The target is a glutaredoxin family protein from Allobacillus, with the sequence: MEVNILEQYDIVVYTSDNCQRSKDLLQWLDHHQLDYKEKNITADRDYLVELQDIGQFGTPTTFVGSQAILGFQPLRLKQELNLF

The site spans its N-terminal loop, a nearby strand and parts of the neighbouring helices, offering acidic side chains, hydrophobic patches and accessible backbone.

The starting binder is an antibody Fv: VH: EVQLVQSGAEVKKPGASVKVSCKASGYPFLYSYIHWVRQAPGQGLEWIGGIGILNGVTKYRRKFQGRVTMTADTSTSTVYMELSSLRSEDTAVYYCTRLRKKGDLSWFDYWGQGTLVTVSS VL: DVQVTQSPSSLSASVGDRVTITCRSSQSLLNSSGDNLLSWYLHKPGKAPQLLIYGASNLQSGVPDRFSGSGSGTDFTLTISSLQPEDFATYYCLQTLKEPLTFGQGTKVEIK

Here is the predicted structure of the unmutated complex.
Amino acid sequence: MEVNILEQYDIVVYTSDNCQRSKDLLQWLDHHQLDYKEKNITADRDYLVELQDIGQFGTPTTFVGSQAILGFQPLRLKQELNLF
Amino acid sequence: EVQLVQSGAEVKKPGASVKVSCKASGYPFLYSYIHWVRQAPGQGLEWIGGIGILNGVTKYRRKFQGRVTMTADTSTSTVYMELSSLRSEDTAVYYCTRLRKKGDLSWFDYWGQGTLVTVSS
Amino acid sequence: DVQVTQSPSSLSASVGDRVTITCRSSQSLLNSSGDNLLSWYLHKPGKAPQLLIYGASNLQSGVPDRFSGSGSGTDFTLTISSLQPEDFATYYCLQTLKEPLTFGQGTKVEIK
Repeated sequence: MEVNILEQYDIVVYTSDNCQRSKDLLQWLDHHQLDYKEKNITADRDYLVELQDIGQFGTPTTFVGSQAILGFQPLRLKQELNLF
Repeated sequence: EVQLVQSGAEVKKPGASVKVSCKASGYPFLYSYIHWVRQAPGQGLEWIGGIGILNGVTKYRRKFQGRVTMTADTSTSTVYMELSSLRSEDTAVYYCTRLRKKGDLSWFDYWGQGTLVTVSS
Repeated sequence: DVQVTQSPSSLSASVGDRVTITCRSSQSLLNSSGDNLLSWYLHKPGKAPQLLIYGASNLQSGVPDRFSGSGSGTDFTLTISSLQPEDFATYYCLQTLKEPLTFGQGTKVEIK
């Protein structure tokens, strides 16, 4: 399978509209100059189904590889992303 | 501050190889993307290819496929581009640059200073 | 491959002039999210290229506001509202919708 490098993301974030913690998370990622794919579950129901299928219950949820980080947890994010 | 610092100028003969380095600092290198762009004398900018640092996935422009290799050393935050079977038309300034990917947008925001590679007999 | 073509190839202008450069793509650069995958760069000999505009119209931090970008789909414009001495350079557009990434041929802005 040939990978399109423009479509590859190391960090994936599930967000929703009218969610302050989702906004705070995206601002945090932007501040740290991290690239990410945003999957807004309000905008696309398929993203909500994806999140539910992997057993997660809310937004924001951040995936770094297979690791899921529920909510906005800056210290956990720094640890998983090795940003100390 | 973001910096991309490239290795020095090279002079090569046709048929040789060149390996140019690009050392990154000031941002999360592991979760980033580095691309290479060149400019031959009197010509425009030409994309060569890129690498995703975390998993080492590469994509090359077709004309360079089989002659170019991009690698990363995460312990030194350095990307390498090696171009083999050099020809005189490979004479150019080679730039590394950071590709940003945010949402569905992508663009090059920071560039190395450039490395002149001269191929002459 | 997506082809992008700039016009003019070169132009002569004086300090203070309003300058416009166009970039035309062989296919739409508008993605399904409504974003235009086009960026603009300034390049001087002996220096690294410098990002000016991304996403067709977003001004990069630290770039003077005399630079602006507009357009959507296949037709894009870079505008310099009042040309300054440091703006004499070659300008490139770049499409990043599809690999291979492709630059326009460049527009050289020269002093009159």

H: and L: mark the binder's heavy and light chains, and unprefixed residues belong to the target. Numbering is sequential along each chain. All structures and binding effects here are computed, not measured.

At the start, CDR-H3 forms salt bridges with D30, D35 and K37 and hydrogen-bonds to the N-terminal loop. CDR-H1 rests against D10, L34, L81 and L83, CDR-H2 reaches E2, I5 and D10, and CDR-L3 covers L6.

The first mutant, H:S106D with H:W107F in CDR-H3, is superior by the score and becomes the incumbent. The serine only grazes L6, and the aspartate grazes L6 and Y9. Neither aromatic at H:107 keeps a contact with the target. Elsewhere, H:Y27 and H:P28 settle against Q33 and H:Y33 against Q8, while H:G103 loses a hydrogen bond to Y9. The benefit may come indirectly, through loop shape, and cannot be assigned to either mutation.

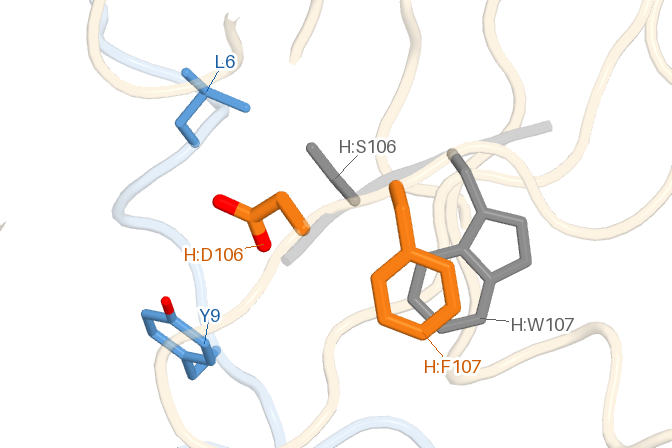
H:S106D and H:W107F near L6 and Y9, with old side chains in gray, new ones in orange and target residues in blue. In every panel, a dashed line is a polar contact in that particular model; the text goes by what most predictions agree on, which may be fewer bonds.

With H:R100Y in CDR-H3, predicted affinity falls steeply. In the incumbent, the arginine forms salt bridges with D30 and D35 and hydrogen-bonds to the L34 backbone. The mutant cannot be placed reliably on the target, probably because a neutral ring is a poor substitute for a flexible cation between acids.

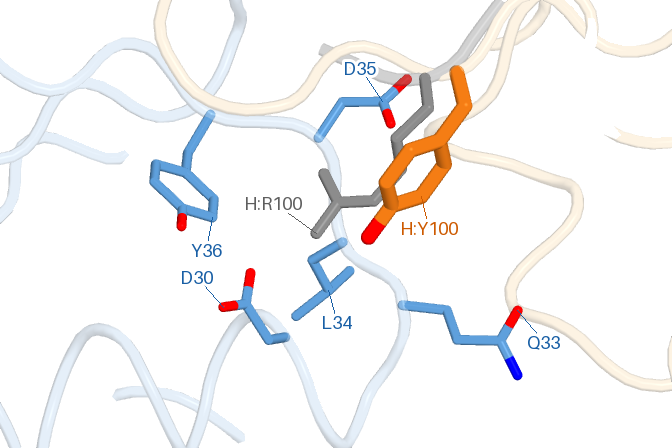
H:R100Y with D30, Q33, L34, D35 and Y36.

Combining H:Y27H in CDR-H1, H:L99V in CDR-H3 and L:E99R in CDR-L3 is expected to hurt badly. L:E99 lies along N4, I5 and L6, hydrogen-bonding to the I5 and L6 backbone, whereas arginine keeps only the L6 packing. H:V99 moves into firmer contact with L6, but H:H27 leaves Q33 and the pose shifts. Losing a carboxylate that can accept backbone hydrogen bonds is a plausible cause, though it is not isolated.

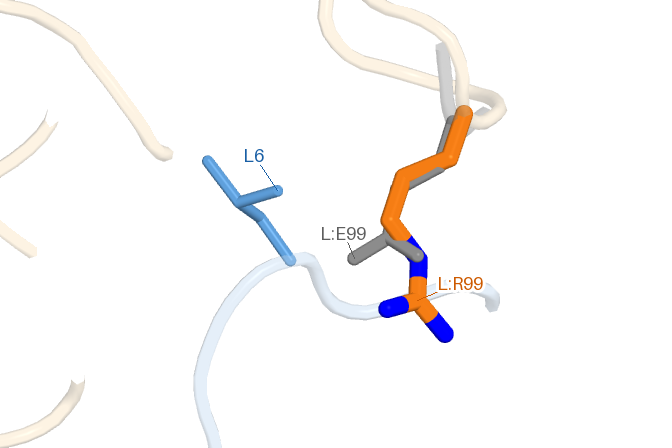
L:E99R beside L6, with the old binder laid onto the new pose.

The mutant carrying H:Y27G, H:V57M in CDR-H2 and L:K98V in CDR-L3 is far inferior by the score. Beforehand, H:Y27 leans on Q33, H:V57 sits against V3 and L:K98 skims L6. Afterwards there is no dependable pose to inspect. Glycine may loosen CDR-H1, or the longer methionine may fit poorly beside V3.

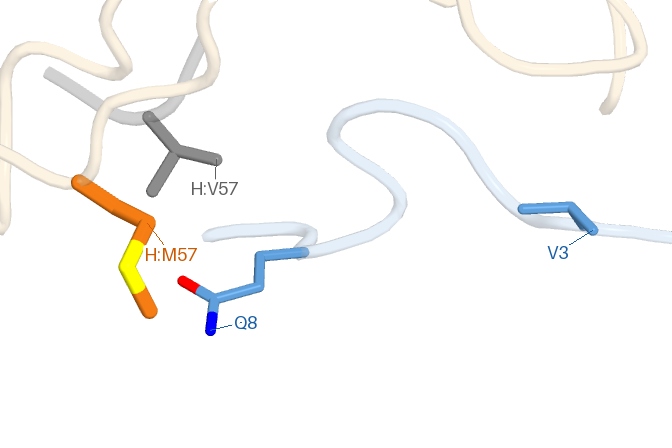
H:V57M with V3 and Q8.

Predicted affinity rises with H:F108L in CDR-H3, and the mutation is carried forward. Neither side chain holds a steady contact with the target, although H:Y31 gains packing against D10. The direct contacts do not explain the result; a smaller hydrophobe may adjust packing inside the Fv.

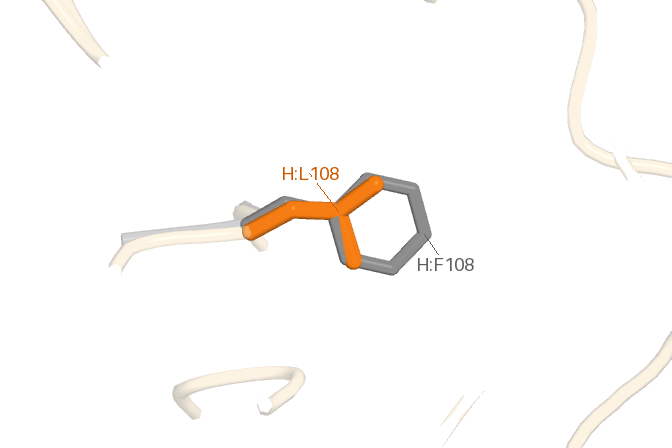
H:F108L, with no target residue near enough to be drawn.

H:K101T and H:G103R in CDR-H3, together with L:L97Q in CDR-L3, are expected to hurt severely. H:K101 hydrogen-bonds to the backbone of I5, L6 and Q8, lies against Y9 and D35, and uses its own backbone to bond with D35 and Y36. H:G103 also pairs with the Y36 backbone, while L:L97 only brushes L6. The mutant has no trustworthy pose. Threonine is probably too short to reach the loop's carbonyls, and arginine may crowd the strand.

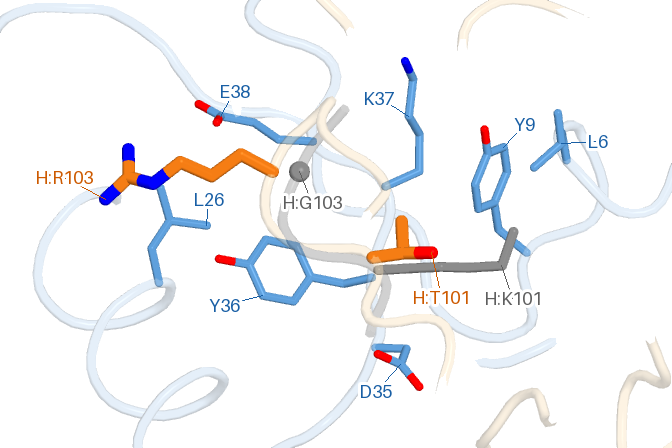
H:K101T and H:G103R among L6, Y9, D35, Y36, K37 and E38.

H:R98G, at the base of CDR-H3, brings a large fall in predicted affinity. The arginine's hydrogen bond to Q33 disappears, and H:Y110 bonds to Q33 instead. H:R100 also lets go of D30 and the L34 backbone, and H:Y33 comes away from D35. These wider losses suggest that H:R98 helps position its neighbours.

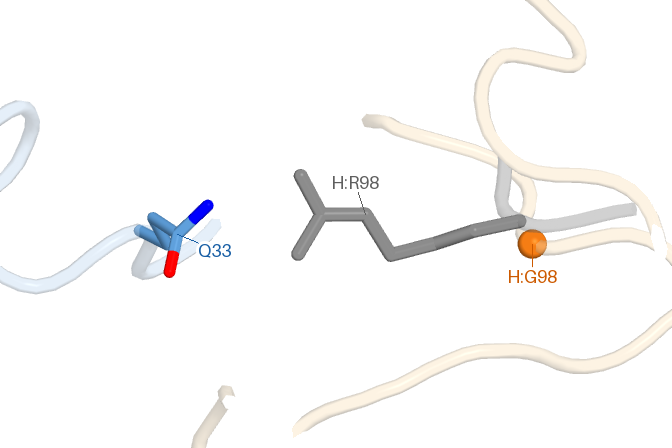
H:R98G beside Q33.

H:T58W and H:K59D in CDR-H2, with H:D104S in CDR-H3, are expected to help, and all three enter the incumbent. Where threonine hardly reaches I5, H:W58 packs against M1 and E2 and pairs its backbone with those of M1 and V3. H:G103 adds backbone pairing with E38. Meanwhile the salt bridges from H:K59 to E2 and from H:D104 to K37 are lost, and H:D59 puts a like charge near E2. The strand-like pairing at the N-terminus plausibly outweighs these costs, but the separate contributions are unknown.

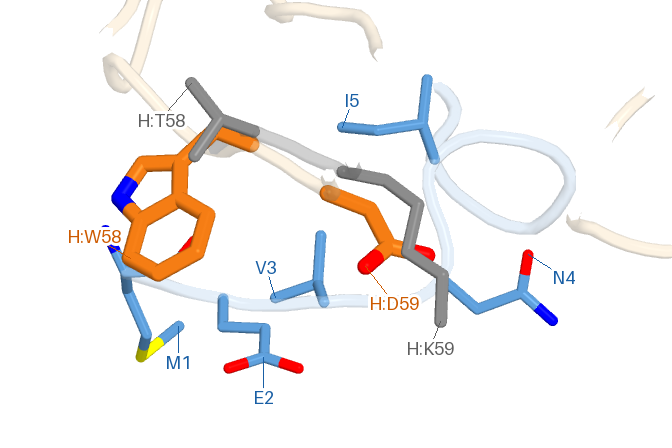
H:K59D and H:T58W along M1, E2, V3, N4 and I5.

By the score, H:Y27D with H:V57E is far inferior. The tyrosine rests on Q33, and the valine now contacts both V3 and I5, but the mutant yields no reliable complex. Both mutations turn packing residues into acids, which likely suits neither the hydrophobic patch nor an already acidic site.

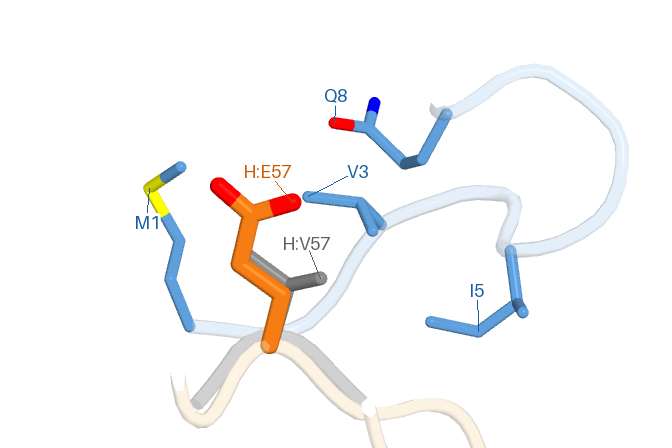
H:V57E near M1, V3, I5 and Q8, with the mutant laid onto the earlier design's pose.

Predicted affinity falls for the CDR-H3 pair H:R98N and H:R100K. Asparagine loses the hydrogen bond to Q33. Lysine keeps the D35 salt bridge and bonds to the Q33 and L34 backbone, but misses D30. The setback is milder than with H:R98G or H:R100Y, perhaps because H:98 retains a side chain and H:100 a positive charge.

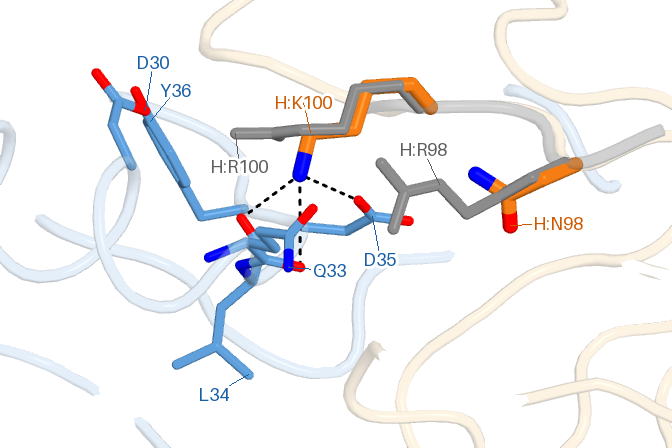
H:R100K and H:R98N with D30, Q33, L34, D35 and Y36.

H:Y33E in CDR-H1, joined by H:G50V and H:L54F in CDR-H2, is expected to hurt greatly. The tyrosine hydrogen-bonds to the Q8 and D10 backbone and to the D10 side chain, and packs against Q8 and D35. Glutamate makes only glancing contacts and may be repelled by the aspartates. H:V50 gains packing with I5, and H:F54 stays on D10 as leucine does, but H:W58 loses its E2 contact and its pairing with V3.

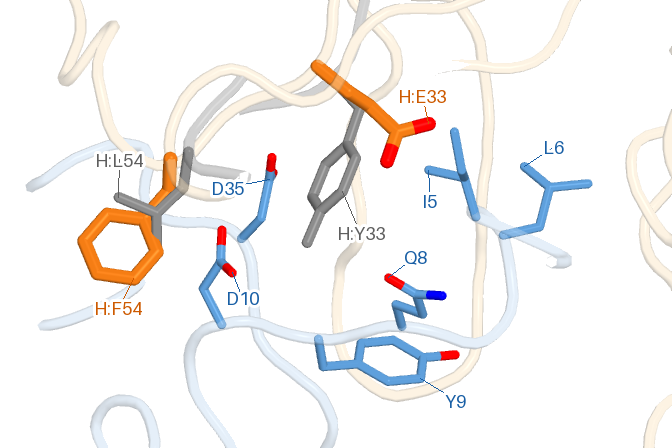
H:Y33E and H:L54F with I5, L6, Q8, Y9, D10 and D35.

H:Y27F leaves predicted affinity essentially unchanged, so the incumbent keeps tyrosine. Either ring lies against Q33, suggesting that the hydroxyl contributes little.

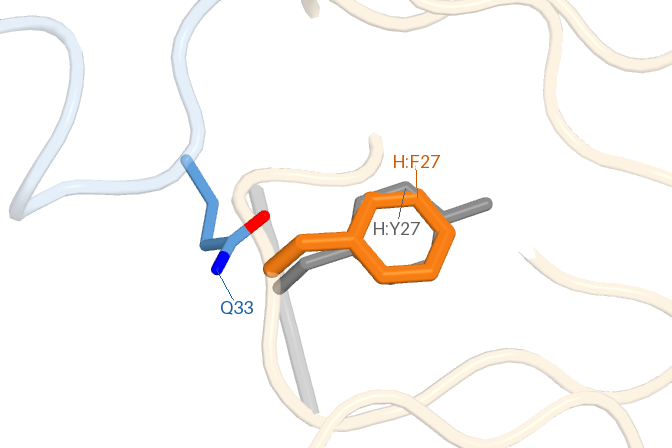
H:Y27F beside Q33.

A mutant with H:Y27H, H:V57E and L:E99F is greatly inferior by the score. Histidine keeps the Q33 contact this time. H:E57 gives up the valine's packing with V3 and I5, and neighbouring H:W58 loses its packing and its bond to V3. L:F99 still covers N4, I5 and L6, but without the glutamate's hydrogen bonds. The damage probably lies along the N-terminal loop, where covering the surface seems insufficient.

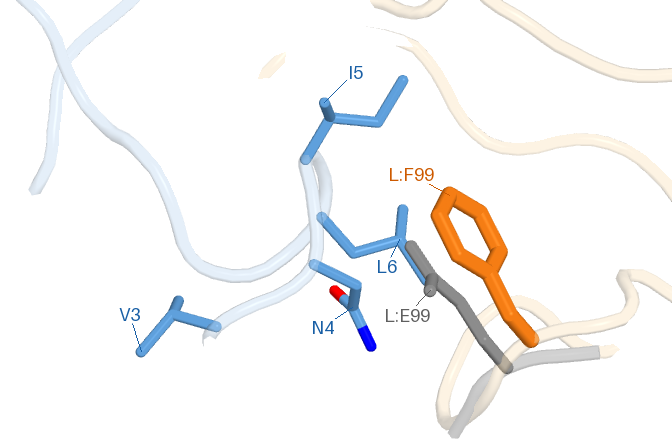
L:E99F with V3, N4, I5 and L6.

When H:G50W and H:V57I accompany L:S33W in CDR-L1, predicted affinity falls sharply. In the incumbent, H:G50 grazes I5, H:V57 meets V3 and I5, and L:S33 lies just within reach of K37 and Y47. No convincing pose emerges for the mutant. Each mutation adds bulk, so crowding is possible, but the contacts cannot show where.

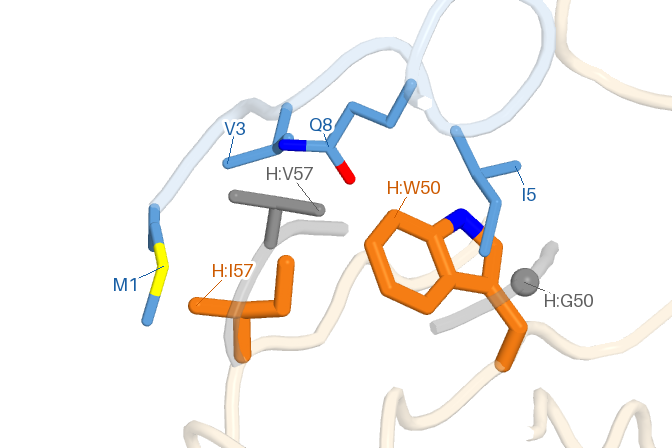
H:V57I and H:G50W near M1, V3, I5 and Q8.

The reversion H:W58T, paired with H:K101Q, is expected to hurt heavily. Threonine loses the packing and backbone pairing at the N-terminus and only skims V3. Glutamine preserves the lysine's contacts with Q8, Y9, D35 and Y36, but not its bonds to I5 and L6. Both mutations appear to loosen the hold on the same loop, and their shares cannot be separated.

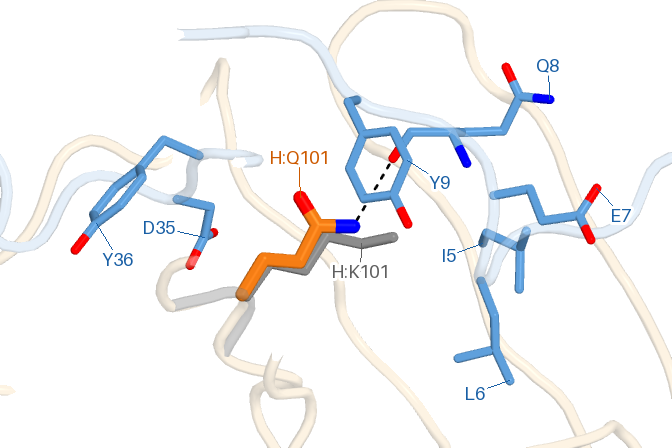
H:K101Q among I5, L6, E7, Q8, Y9, D35 and Y36.

The combination of H:Y33W, H:G103W and L:K98M is inferior by the score. H:W33 packs against Y9, D10 and D35 but lacks the tyrosine's hydrogen bonds. H:W103 forfeits the glycine's backbone pairing with Y36 and E38, while L:98 remains at the fringe of L6. The larger rings seem unable to repay the lost hydrogen bonds.

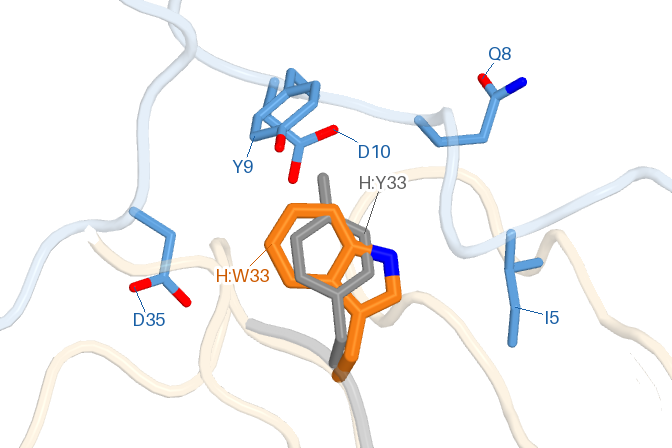
H:Y33W with I5, Q8, Y9, D10 and D35.

The best design overall carries H:T58W, H:K59D, H:D104S, H:S106D, H:W107F and H:F108L, with the light chain unchanged. It is far superior to the start by the score, and its interface is predicted with confidence.

Its sequence is: VH: EVQLVQSGAEVKKPGASVKVSCKASGYPFLYSYIHWVRQAPGQGLEWIGGIGILNGVWDYRRKFQGRVTMTADTSTSTVYMELSSLRSEDTAVYYCTRLRKKGSLDFLDYWGQGTLVTVSS VL: DVQVTQSPSSLSASVGDRVTITCRSSQSLLNSSGDNLLSWYLHKPGKAPQLLIYGASNLQSGVPDRFSGSGSGTDFTLTISSLQPEDFATYYCLQTLKEPLTFGQGTKVEIK

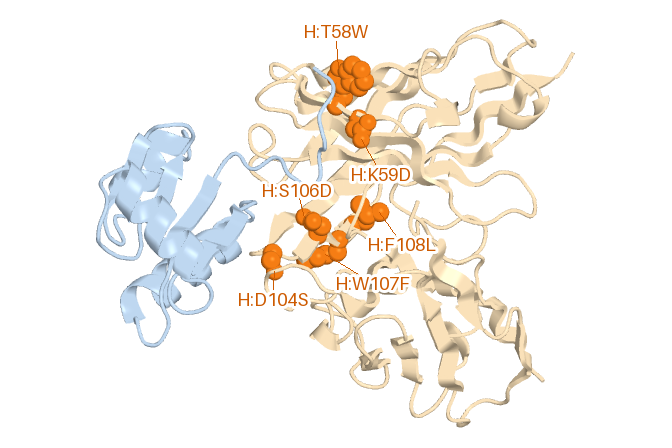
The whole final complex, with the target in pale blue, the binder in pale orange and side chains that differ from the start as orange spheres.

Against this target, the predictions favor a binder that hydrogen-bonds to the exposed backbone and meets D30 and D35 with positive charge. That means arginine at H:100, supported by H:R98 at Q33, and a long cationic donor at H:101 for the N-terminal loop. Tyrosine at H:33 and glutamate at L:99 supply further bonds to that loop, while glycine at H:103 suits pairing with Y36 and E38.

Around this core, they favor a compact hydrophobe at H:57 for V3 and I5, and tyrosine or phenylalanine at H:27. H:W58 at the N-terminus is favored in company with H:D59 and H:S104. Leucine at H:108 and the H:D106 and H:F107 pair are also expected to help, probably indirectly.

The predictions disfavor shortening the basic residues at H:98, H:100 and H:101, placing acids at H:27, H:33 or H:57, adding bulk at H:50 or H:103, and trading hydrogen bonds for packing alone. Many of these preferences come from combined mutations, so they are less certain than those tested singly.